The target is the protease inhibitor Inh from Pseudomonas: MASSLVLPSRESLAGQWQLSSSSSPARTCVLELAAQPPMLTGDLECATELLGERPSGWEPTPDGLWLFDQQGSGLVHLNRDGAGYSVSRQQGELTLGRKSRD

The starting binder is a nanobody: QVQLVESGGGLVQPGGSLRLSCAASGFTISKHFMTWVRQAPGKGPEWIATITPNGSTYYADSTKGRFTISRDNAKNTLYLQMTSLKPEDTALYYCARSVYFAAAGEDLQYRGPGTQVTVSS

Predicted complex (target, then binder):
């Protein structure tokens, strides 16, 4: 019952998001998640510094969201966390939150 | 050079079991969404199961509870364990690499040629 997660549509997640890490709290990367195709644009240099590799795409799953590189290799999976996503890593907590929706 | 080669198909009676294998070369399967898709004659492709880089697995309702996707990262090989097979499971089964969750058909980056599974008495 509690394990039944609904896959959000890419359209519902599209828009502006902020990527941040607890290890670099003064740095927030504004990213645009496009729905078709599911591309990342925006401040990708900022995102590269936080992730260690350059992201180019994203894909939701029932339990979270993947960021991946230009070849389709998974870079990080962020778990659902309220209205956004987060994951704990050795370098600190990585958070992806909405910038503005409504 | 990306290659995917399926094996393990064949003729099996209803209620039987098969294990399909997909040997991958030219890339590391543990870095990608890896997917099994099937296509019966005269029908469109049907997504069956996906395993993500972190090992999470997802299944179509039609095969949930009967089929299990897995991988052996050291052998760079994807598997589909099928049990309780039904005549409706008769299809060409192929593995694929994709960036899309639950992808089938044209959204696949690469696919293999497939292995035939026939469930018949």
């Amino acid at each position: 019952m509690a394990s039944s997660l609904v896959l959000p549509s890419r359209e519902s997640l599209a828009g502006q998001w902020q990527l941040s890490s607890s290890s670099s709290p003064a740095r927030t990367c504004v990213l645009e998640l496009a729905a078709q195709p599911p591309m990342l644009t925006g401040d990708l240099e900022c995102a590269t510094e936080l992730l260690g590799e350059r992201p180019s795409g994203w894909e939701p799953t029932p339990d979270g969201l993947w960021l991946f590189d230009q070849q389709g290799s998974g870079l990080v999976h962020l778990n659902r966390d309220g209205a956004g996503y987060s994951v704990s890593r050795q370098q600190g907590e990585l958070t992806l939150g909405r910038k503005s929706r409504d | 050079q990306v290659q995917l080669v399926e094996s393990g198909g064949g003729l099996v009676q209803p209620g039987g079991s098969l294990r399909l294998s997909c040997a991958a070369s030219g890339f590391t399967i543990s870095k990608h969404f890896m997917t099994w898709v099937r296509q019966a004659p005269g029908k469109g492709p049907e997504w069956i199961a996906t395993i993500t880089p972190n090992g999470s697995t997802y299944y179509a309702d039609s095969t949930k509870g009967r089929f299990t996707i897995s991988r052996d990262n050291a052998k760079n090989t994807l598997y589909l364990q099928m049990t309780s097979l039904k005549p409706e499971d008769t299809a060409l089964y192929y593995c694929a690499r994709s960036v899309y969750f639950a992808a089938a058909g044209e959204d696949l980056q690469y696919r293999g040629p497939g292995t035939q599974v026939t469930v018949s008495s």

The site on Inh combines strand residues, including Glu59, Thr61, Trp66 and Phe68, with the loop from Gln71 to Gly74, along with Leu7 and the helical Arg10. All structures and binding effects described here are computed, not measured. Numbering runs sequentially along each chain, with no antibody scheme, and every mutation is in the binder. Each design is built on the best design so far and compared with it.

## Design 1

Problem: What's the verdict on Lys31→Tyr?

Solution: Unfavourable, with much weaker predicted binding. In CDR1, Lys31 rests against target Ser73 and shares a backbone hydrogen bond with target Gly74. With tyrosine, no reliable binding mode emerges, perhaps because a rigid ring fits beside this loop less easily than a flexible chain.

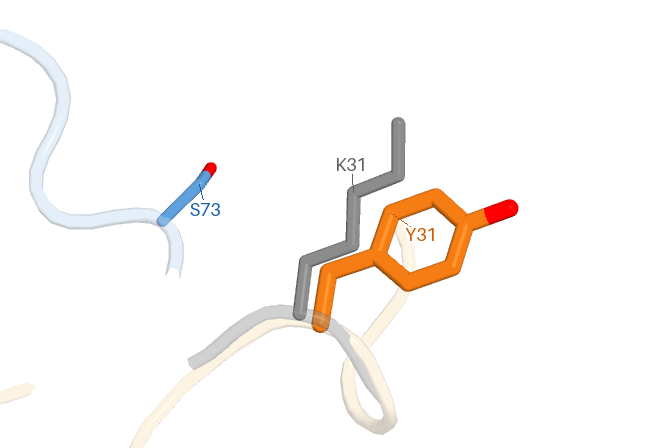
Lys31→Tyr beside target Ser73, with the old side chain gray, the new one orange and the target's residues blue. Only one of the repeated predictions is pictured each time, with dashes for its possible hydrogen bonds; a bond that most other predictions lack is treated as absent in the text.

## Design 2

Problem: Quick sanity check on Lys31→Gln, Arg97→Thr and Phe101→Val: gain, loss, or wash?

Solution: A large predicted loss. In CDR3, Arg97 hydrogen-bonds to the backbone of target Gln71, and Phe101 covers target Leu7, Glu59, Thr61 and Pro62. Shorter side chains may not reach these partners, but the variant cannot be placed with confidence and the cause stays open.

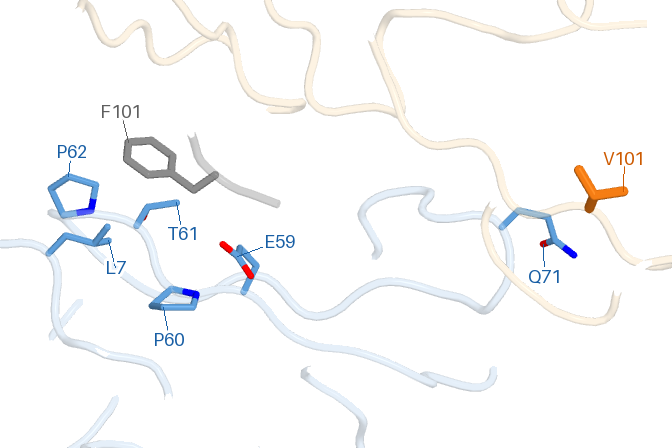
Phe101→Val, overlaid on the earlier pose, near target Leu7, Glu59, Thr61 and Pro62.

## Design 3

Problem: Does Phe33→Tyr reduce the binder's affinity for the target?

Solution: Yes, predicted affinity falls sharply. Phe33 in CDR1 lies against target Glu59, Thr61 and Trp66. Adding just a hydroxyl leaves no dependable pose, which suggests that this spot lacks either room or a hydrogen-bond partner for it.

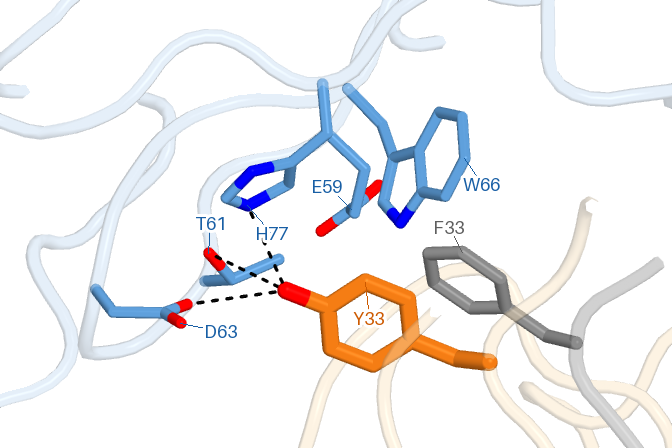
Phe33→Tyr among target Glu59, Thr61, Asp63, Trp66 and His77.

## Design 4

Problem: What's the verdict on Lys31→Ser, His32→Tyr and Pro53→Val?

Solution: Unfavourable, with far weaker modelled binding. Binder Lys31 and His32 hold the target's Gly72 to Gly74 stretch, while Pro53 in CDR2 meets target Trp66. The variant has no convincing fit, possibly because both patches are disturbed at once.

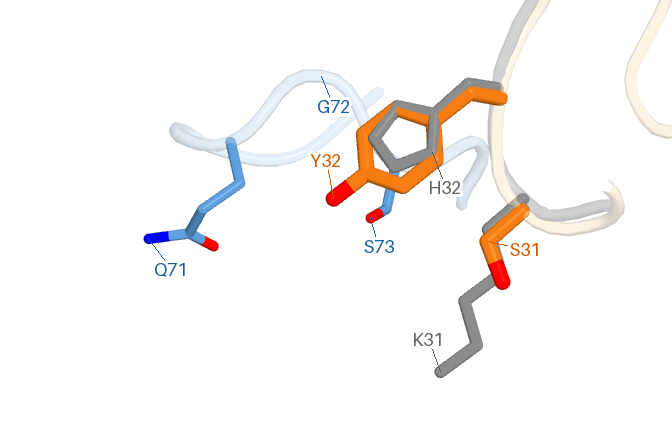
His32→Tyr and Lys31→Ser, overlaid on the earlier pose, beside target Gln71, Gly72 and Ser73.

## Design 5

Problem: Quick sanity check on His32→Phe and Phe101→Leu: gain, loss, or wash?

Solution: A large predicted gain, making this the best design so far. Binder Phe32 gives up histidine's hydrogen bond to the backbone of target Gly72 but still lies on Gly72 and Ser73. Binder Leu101 loses target Pro62 while keeping Leu7, Glu59 and Thr61, as well as its backbone hydrogen bond to Glu59.

Elsewhere, binder Tyr58 reaches target Thr61, binder Gln109 hydrogen-bonds to the backbone of target Gln71, and binder Tyr100 leaves target Arg10. A nonpolar ring on the loop and a smaller side chain in CDR3 may seat the nanobody better, though neither mutation can be credited alone. Both carry forward.

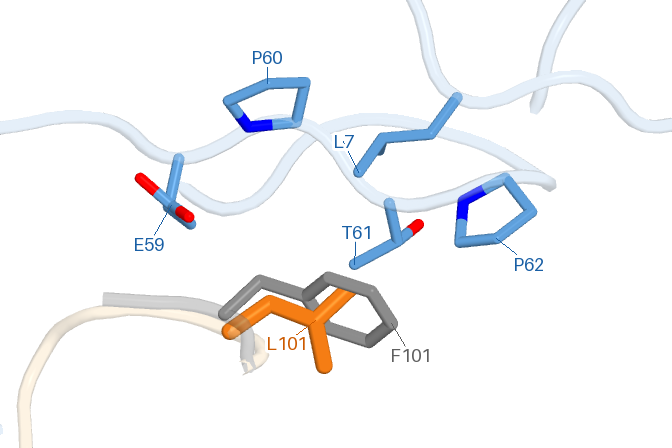
Phe101→Leu near target Leu7, Glu59, Thr61 and Pro62.

## Design 6

Problem: Do Phe33→Lys, Thr52→Tyr and Pro53→Ile reduce the binder's affinity?

Solution: Yes, computed affinity drops greatly. All three original residues touch target Trp66, and the variant finds no reliable pose. Surrounding that indole with new charge and bulk probably spoils a close fit.

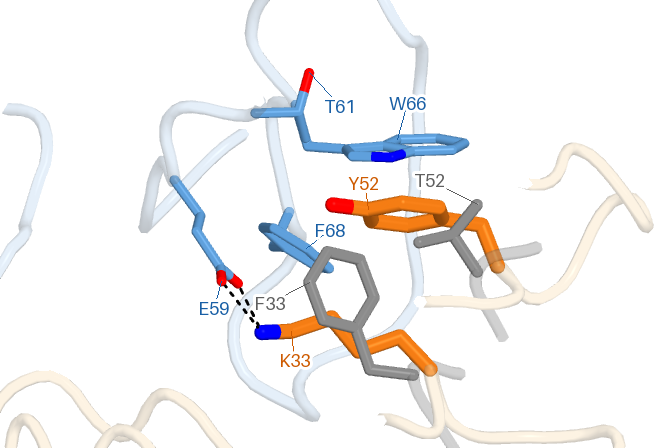
Phe33→Lys and Thr52→Tyr near target Glu59, Thr61, Trp66 and Phe68.

## Design 7

Problem: What's the verdict on Asn54→Leu?

Solution: Unfavourable, with weaker predicted binding. This CDR2 position keeps its contact with target Trp66 and adds target His77, while binder Tyr100 regains target Arg10. The contacts do not explain the loss, and asparagine stays.

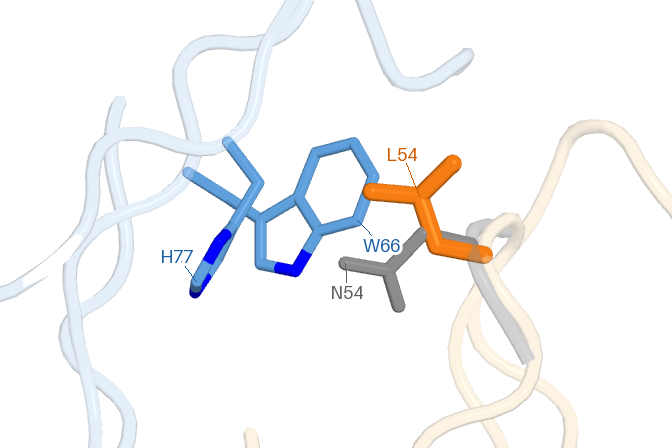
Asn54→Leu beside target Trp66 and His77.

## Design 8

Problem: Quick sanity check on Val99→Leu and Leu101→Ile: gain, loss, or wash?

Solution: A large computed loss. In CDR3, position 99 trades target Gly72 for Phe68. Binder Ile101 keeps target Thr61 and the backbone hydrogen bond to Glu59, but no longer packs against Leu7 or Glu59. Branching nearer the backbone may fit poorly, although the two mutations cannot be separated. New contacts from binder Lys31, Phe32 and Tyr100 do not compensate.

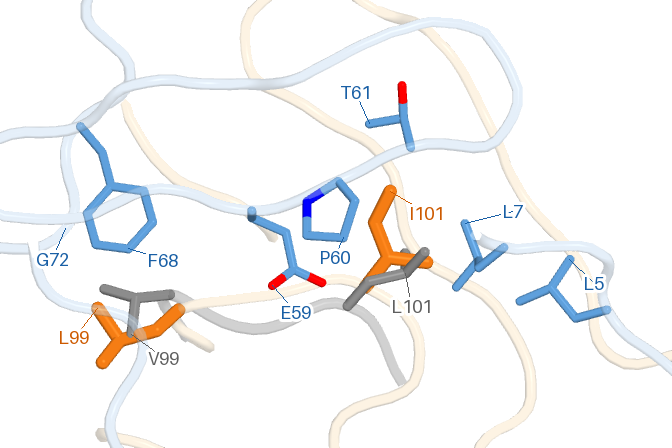
Leu101→Ile and Val99→Leu near target Leu7, Glu59, Thr61, Phe68 and Gly72.

## Design 9

Problem: Does Val99→Thr reduce the binder's affinity for the target?

Solution: No, it raises predicted affinity, giving the best design so far. Binder Val99 touches target Gly72, whereas threonine touches both Gly72 and Phe68; binder Tyr100 meanwhile loses target Glu59. Threonine keeps valine's shape, and its hydroxyl may suit the polar loop backbone nearby, though no new hydrogen bond to the target appears.

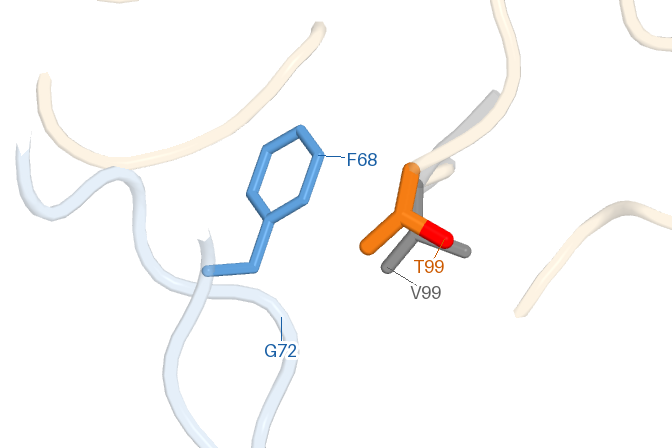
Val99→Thr beside target Phe68 and Gly72.

## Design 10

Problem: What's the verdict on Phe32→Leu, Thr99→Asn and Tyr100→Pro?

Solution: Unfavourable, with much weaker binding expected. The mutations replace the ring on target Gly72 and Ser73, the threonine on target Phe68 and the tyrosine on target Pro38. No trustworthy pose remains. Proline may distort CDR3, but any of the three could be responsible.

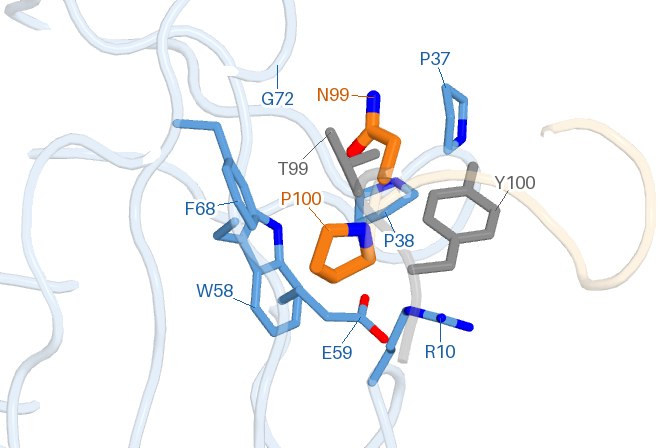
Tyr100→Pro and Thr99→Asn, overlaid on the earlier pose, near target Arg10, Pro38, Phe68 and Gly72.

## Design 11

Problem: Quick sanity check on Phe32→His, Asn54→Asp and Tyr100→Ala: gain, loss, or wash?

Solution: A predicted loss. Binder His32 restores the hydrogen bond to target Gly72, binder Asp54 stays on target Trp66, and binder Asp107 gains a salt bridge to target Arg10. However, binder Ala100 gives up target Pro38 and only grazes Arg10 and Glu59, and binder Tyr58 leaves target Thr61. The added polar contacts seem not to repay the lost packing.

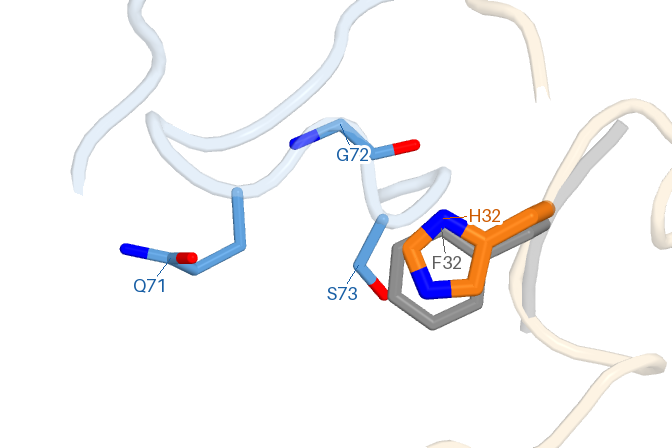
Phe32→His beside target Gln71, Gly72 and Ser73.

## Design 12

Problem: Do Lys31→Met, Pro53→Tyr and Arg97→Gln reduce the binder's affinity?

Solution: Yes, modelled affinity falls steeply. Binder Lys31 and Arg97 hydrogen-bond to the target backbone at Gly74 and Gln71, and binder Pro53 sits on target Trp66. The variant's placement is uncertain. Glutamine's shorter reach, tyrosine's bulk and the removal of two positive charges could all contribute.

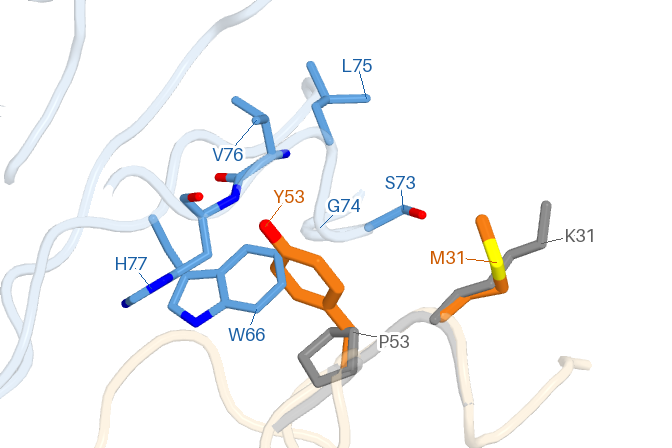
Pro53→Tyr and Lys31→Met, overlaid on the earlier pose, near target Trp66 and Ser73 to His77.

## Design 13

Problem: What's the verdict on Phe33→Val and Arg97→Leu?

Solution: Unfavourable, with far weaker computed binding and no credible pose. Valine is probably too small to span target Glu59, Trp66 and Phe68 as phenylalanine does. Leucine's side chain also cannot donate arginine's hydrogen bond to target Gln71.

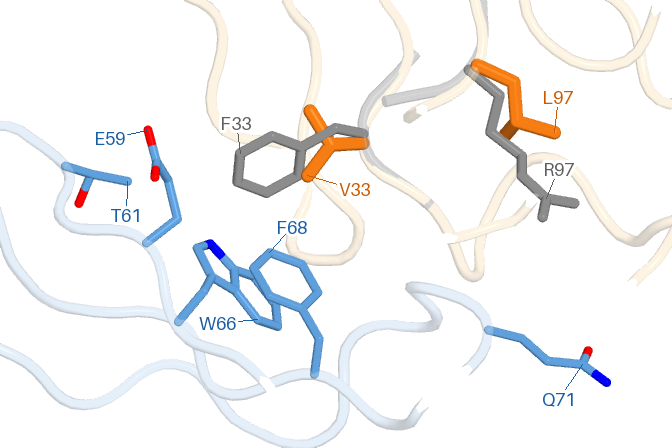
Phe33→Val and Arg97→Leu, overlaid on the earlier pose, near target Glu59, Trp66, Phe68 and Gln71.

## Design 14

Problem: Quick sanity check on Ser56→Ile, Tyr100→Thr and Ala102→Arg: gain, loss, or wash?

Solution: A predicted gain, and all three enter the best design so far. In CDR3, Thr100 exchanges packing on target Pro38 for a hydrogen bond to target Arg10. Binder Arg102 reaches target Leu7, where alanine had no lasting contact. In CDR2, Ser56 only brushes target Asp63, its replacement has no steady partner, and Tyr58 loses target Thr61. A hydroxyl for the target's arginine and a long side chain against its leucine plausibly explain the gain, but neither is added alone.

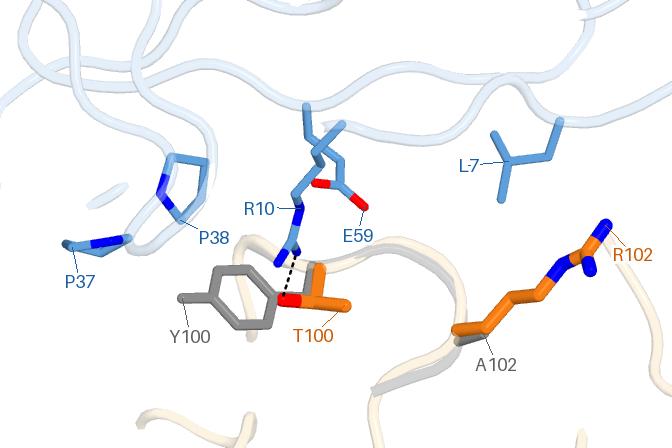
Tyr100→Thr and Ala102→Arg near target Leu7, Arg10, Pro38 and Glu59.

## Design 15

Problem: Do Asn54→Tyr and Thr100→Val reduce the binder's affinity?

Solution: Yes, predicted affinity is much lower. Binder position 54 loses target Trp66, position 100 loses target Arg10, and neither finds another steady partner. Valine lacks threonine's hydrogen-bonding hydroxyl, and tyrosine may be too large for asparagine's place.

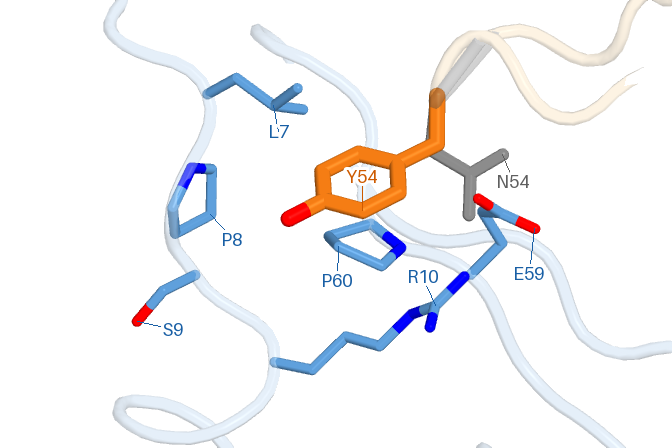
Asn54→Tyr, with the old binder overlaid on the new pose, showing target Leu7 to Arg10, Glu59 and Pro60.

## Design 16

Problem: What's the verdict on Thr100→Glu?

Solution: Unfavourable, with weaker modelled binding. Glutamate replaces the hydrogen bond to target Arg10 with packing and a salt bridge, but binder Leu101 stops packing against target Glu59. The new charge may be costly to desolvate, or may be repelled by that nearby acid.

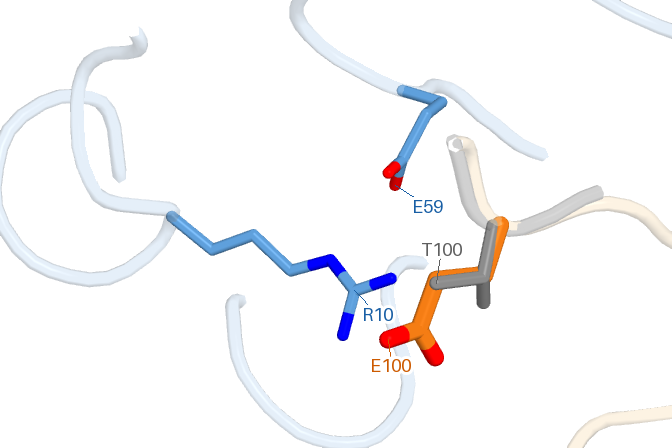
Thr100→Glu beside target Arg10 and Glu59.

## Design 17

Problem: Quick sanity check on Phe33→Met, Thr52→Glu and Leu101→Val: gain, loss, or wash?

Solution: A large predicted loss, with no settled binding mode. The binder loses its ring against target Glu59, Trp66 and Phe68, puts a charge beside Trp66, and shortens the side chain lying on target Leu7 and Thr61. Together these probably undo its packing across the strands.

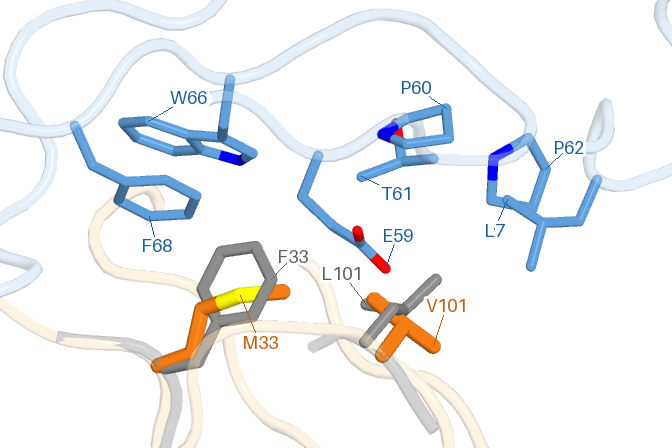
Leu101→Val and Phe33→Met, overlaid on the earlier pose, near target Leu7, Glu59, Thr61, Trp66 and Phe68.

## Design 18

Problem: Does Leu101→Asn reduce the binder's affinity for the target?

Solution: Yes, computed affinity drops sharply. Asparagine still touches target Glu59 and keeps the backbone hydrogen bond to it, but loses target Leu7 and Thr61. Since the two side chains are similar in size, leucine's nonpolar surface is probably what matters.

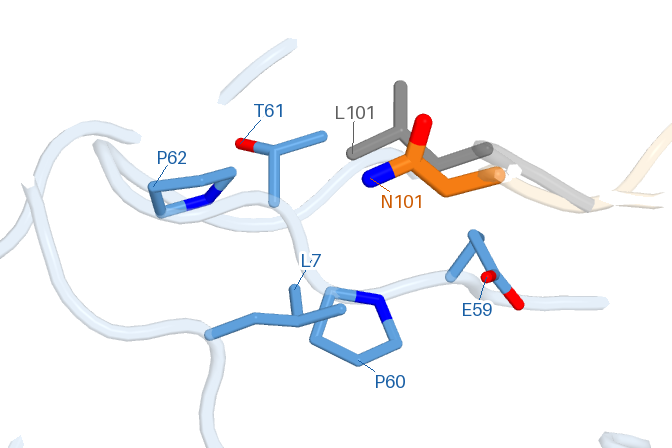
Leu101→Asn near target Leu7, Glu59, Thr61 and Pro62.

## Design 19

Problem: What's the verdict on Pro53→Tyr?

Solution: Unfavourable, with much weaker predicted binding. Tyrosine keeps target Trp66, adds Gly74 and hydrogen-bonds to the backbone of target Val76, while binder Leu101 loses its packing on target Glu59. The contacts hardly explain so large a loss. Proline's rigidity may help to shape CDR2.

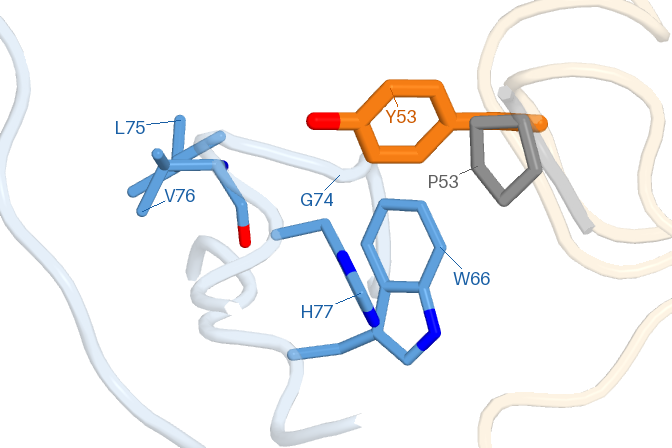
Pro53→Tyr beside target Trp66 and Gly74 to His77.

## What the predictions favour

The best design overall is design 14: QVQLVESGGGLVQPGGSLRLSCAASGFTISKFFMTWVRQAPGKGPEWIATITPNGITYYADSTKGRFTISRDNAKNTLYLQMTSLKPEDTALYYCARSTTLRAAGEDLQYRGPGTQVTVSS

It carries His32→Phe, Ser56→Ile, Val99→Thr, Tyr100→Thr, Phe101→Leu and Ala102→Arg, and is predicted to bind far better than the starting nanobody, with a confidently modelled interface.

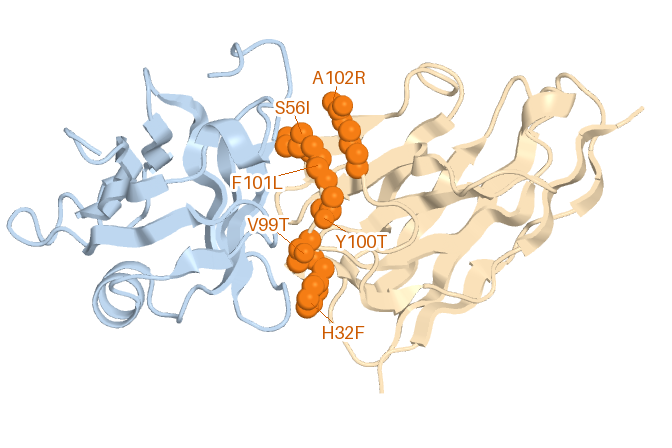
The whole final complex, with the target pale blue, the binder pale orange and the side chains that differ from the start as orange spheres.

Around target Trp66, the predictions favour keeping binder Phe33 and the compact Thr52, Pro53 and Asn54. Along the target's Gln71 to Gly74 loop, they favour binder Lys31, a nonpolar ring at 32, a small threonine at 99 and the long hydrogen-bond donor Arg97. Over target Leu7, Glu59 and Thr61, they favour a hydrophobic leucine at binder position 101, flanked by a neutral hydroxyl at 100 for target Arg10 and an arginine at 102. The evidence for binder positions 32, 52, 97 and 102 comes only from combined mutations.

The predictions argue against tyrosine at binder positions 31, 33 and 53, larger side chains at 54, a negative charge at 100, and a polar or probably a beta-branched residue at 101. On this surface, they tend to favour preserving close packing over adding a hydrogen bond or salt bridge at its expense.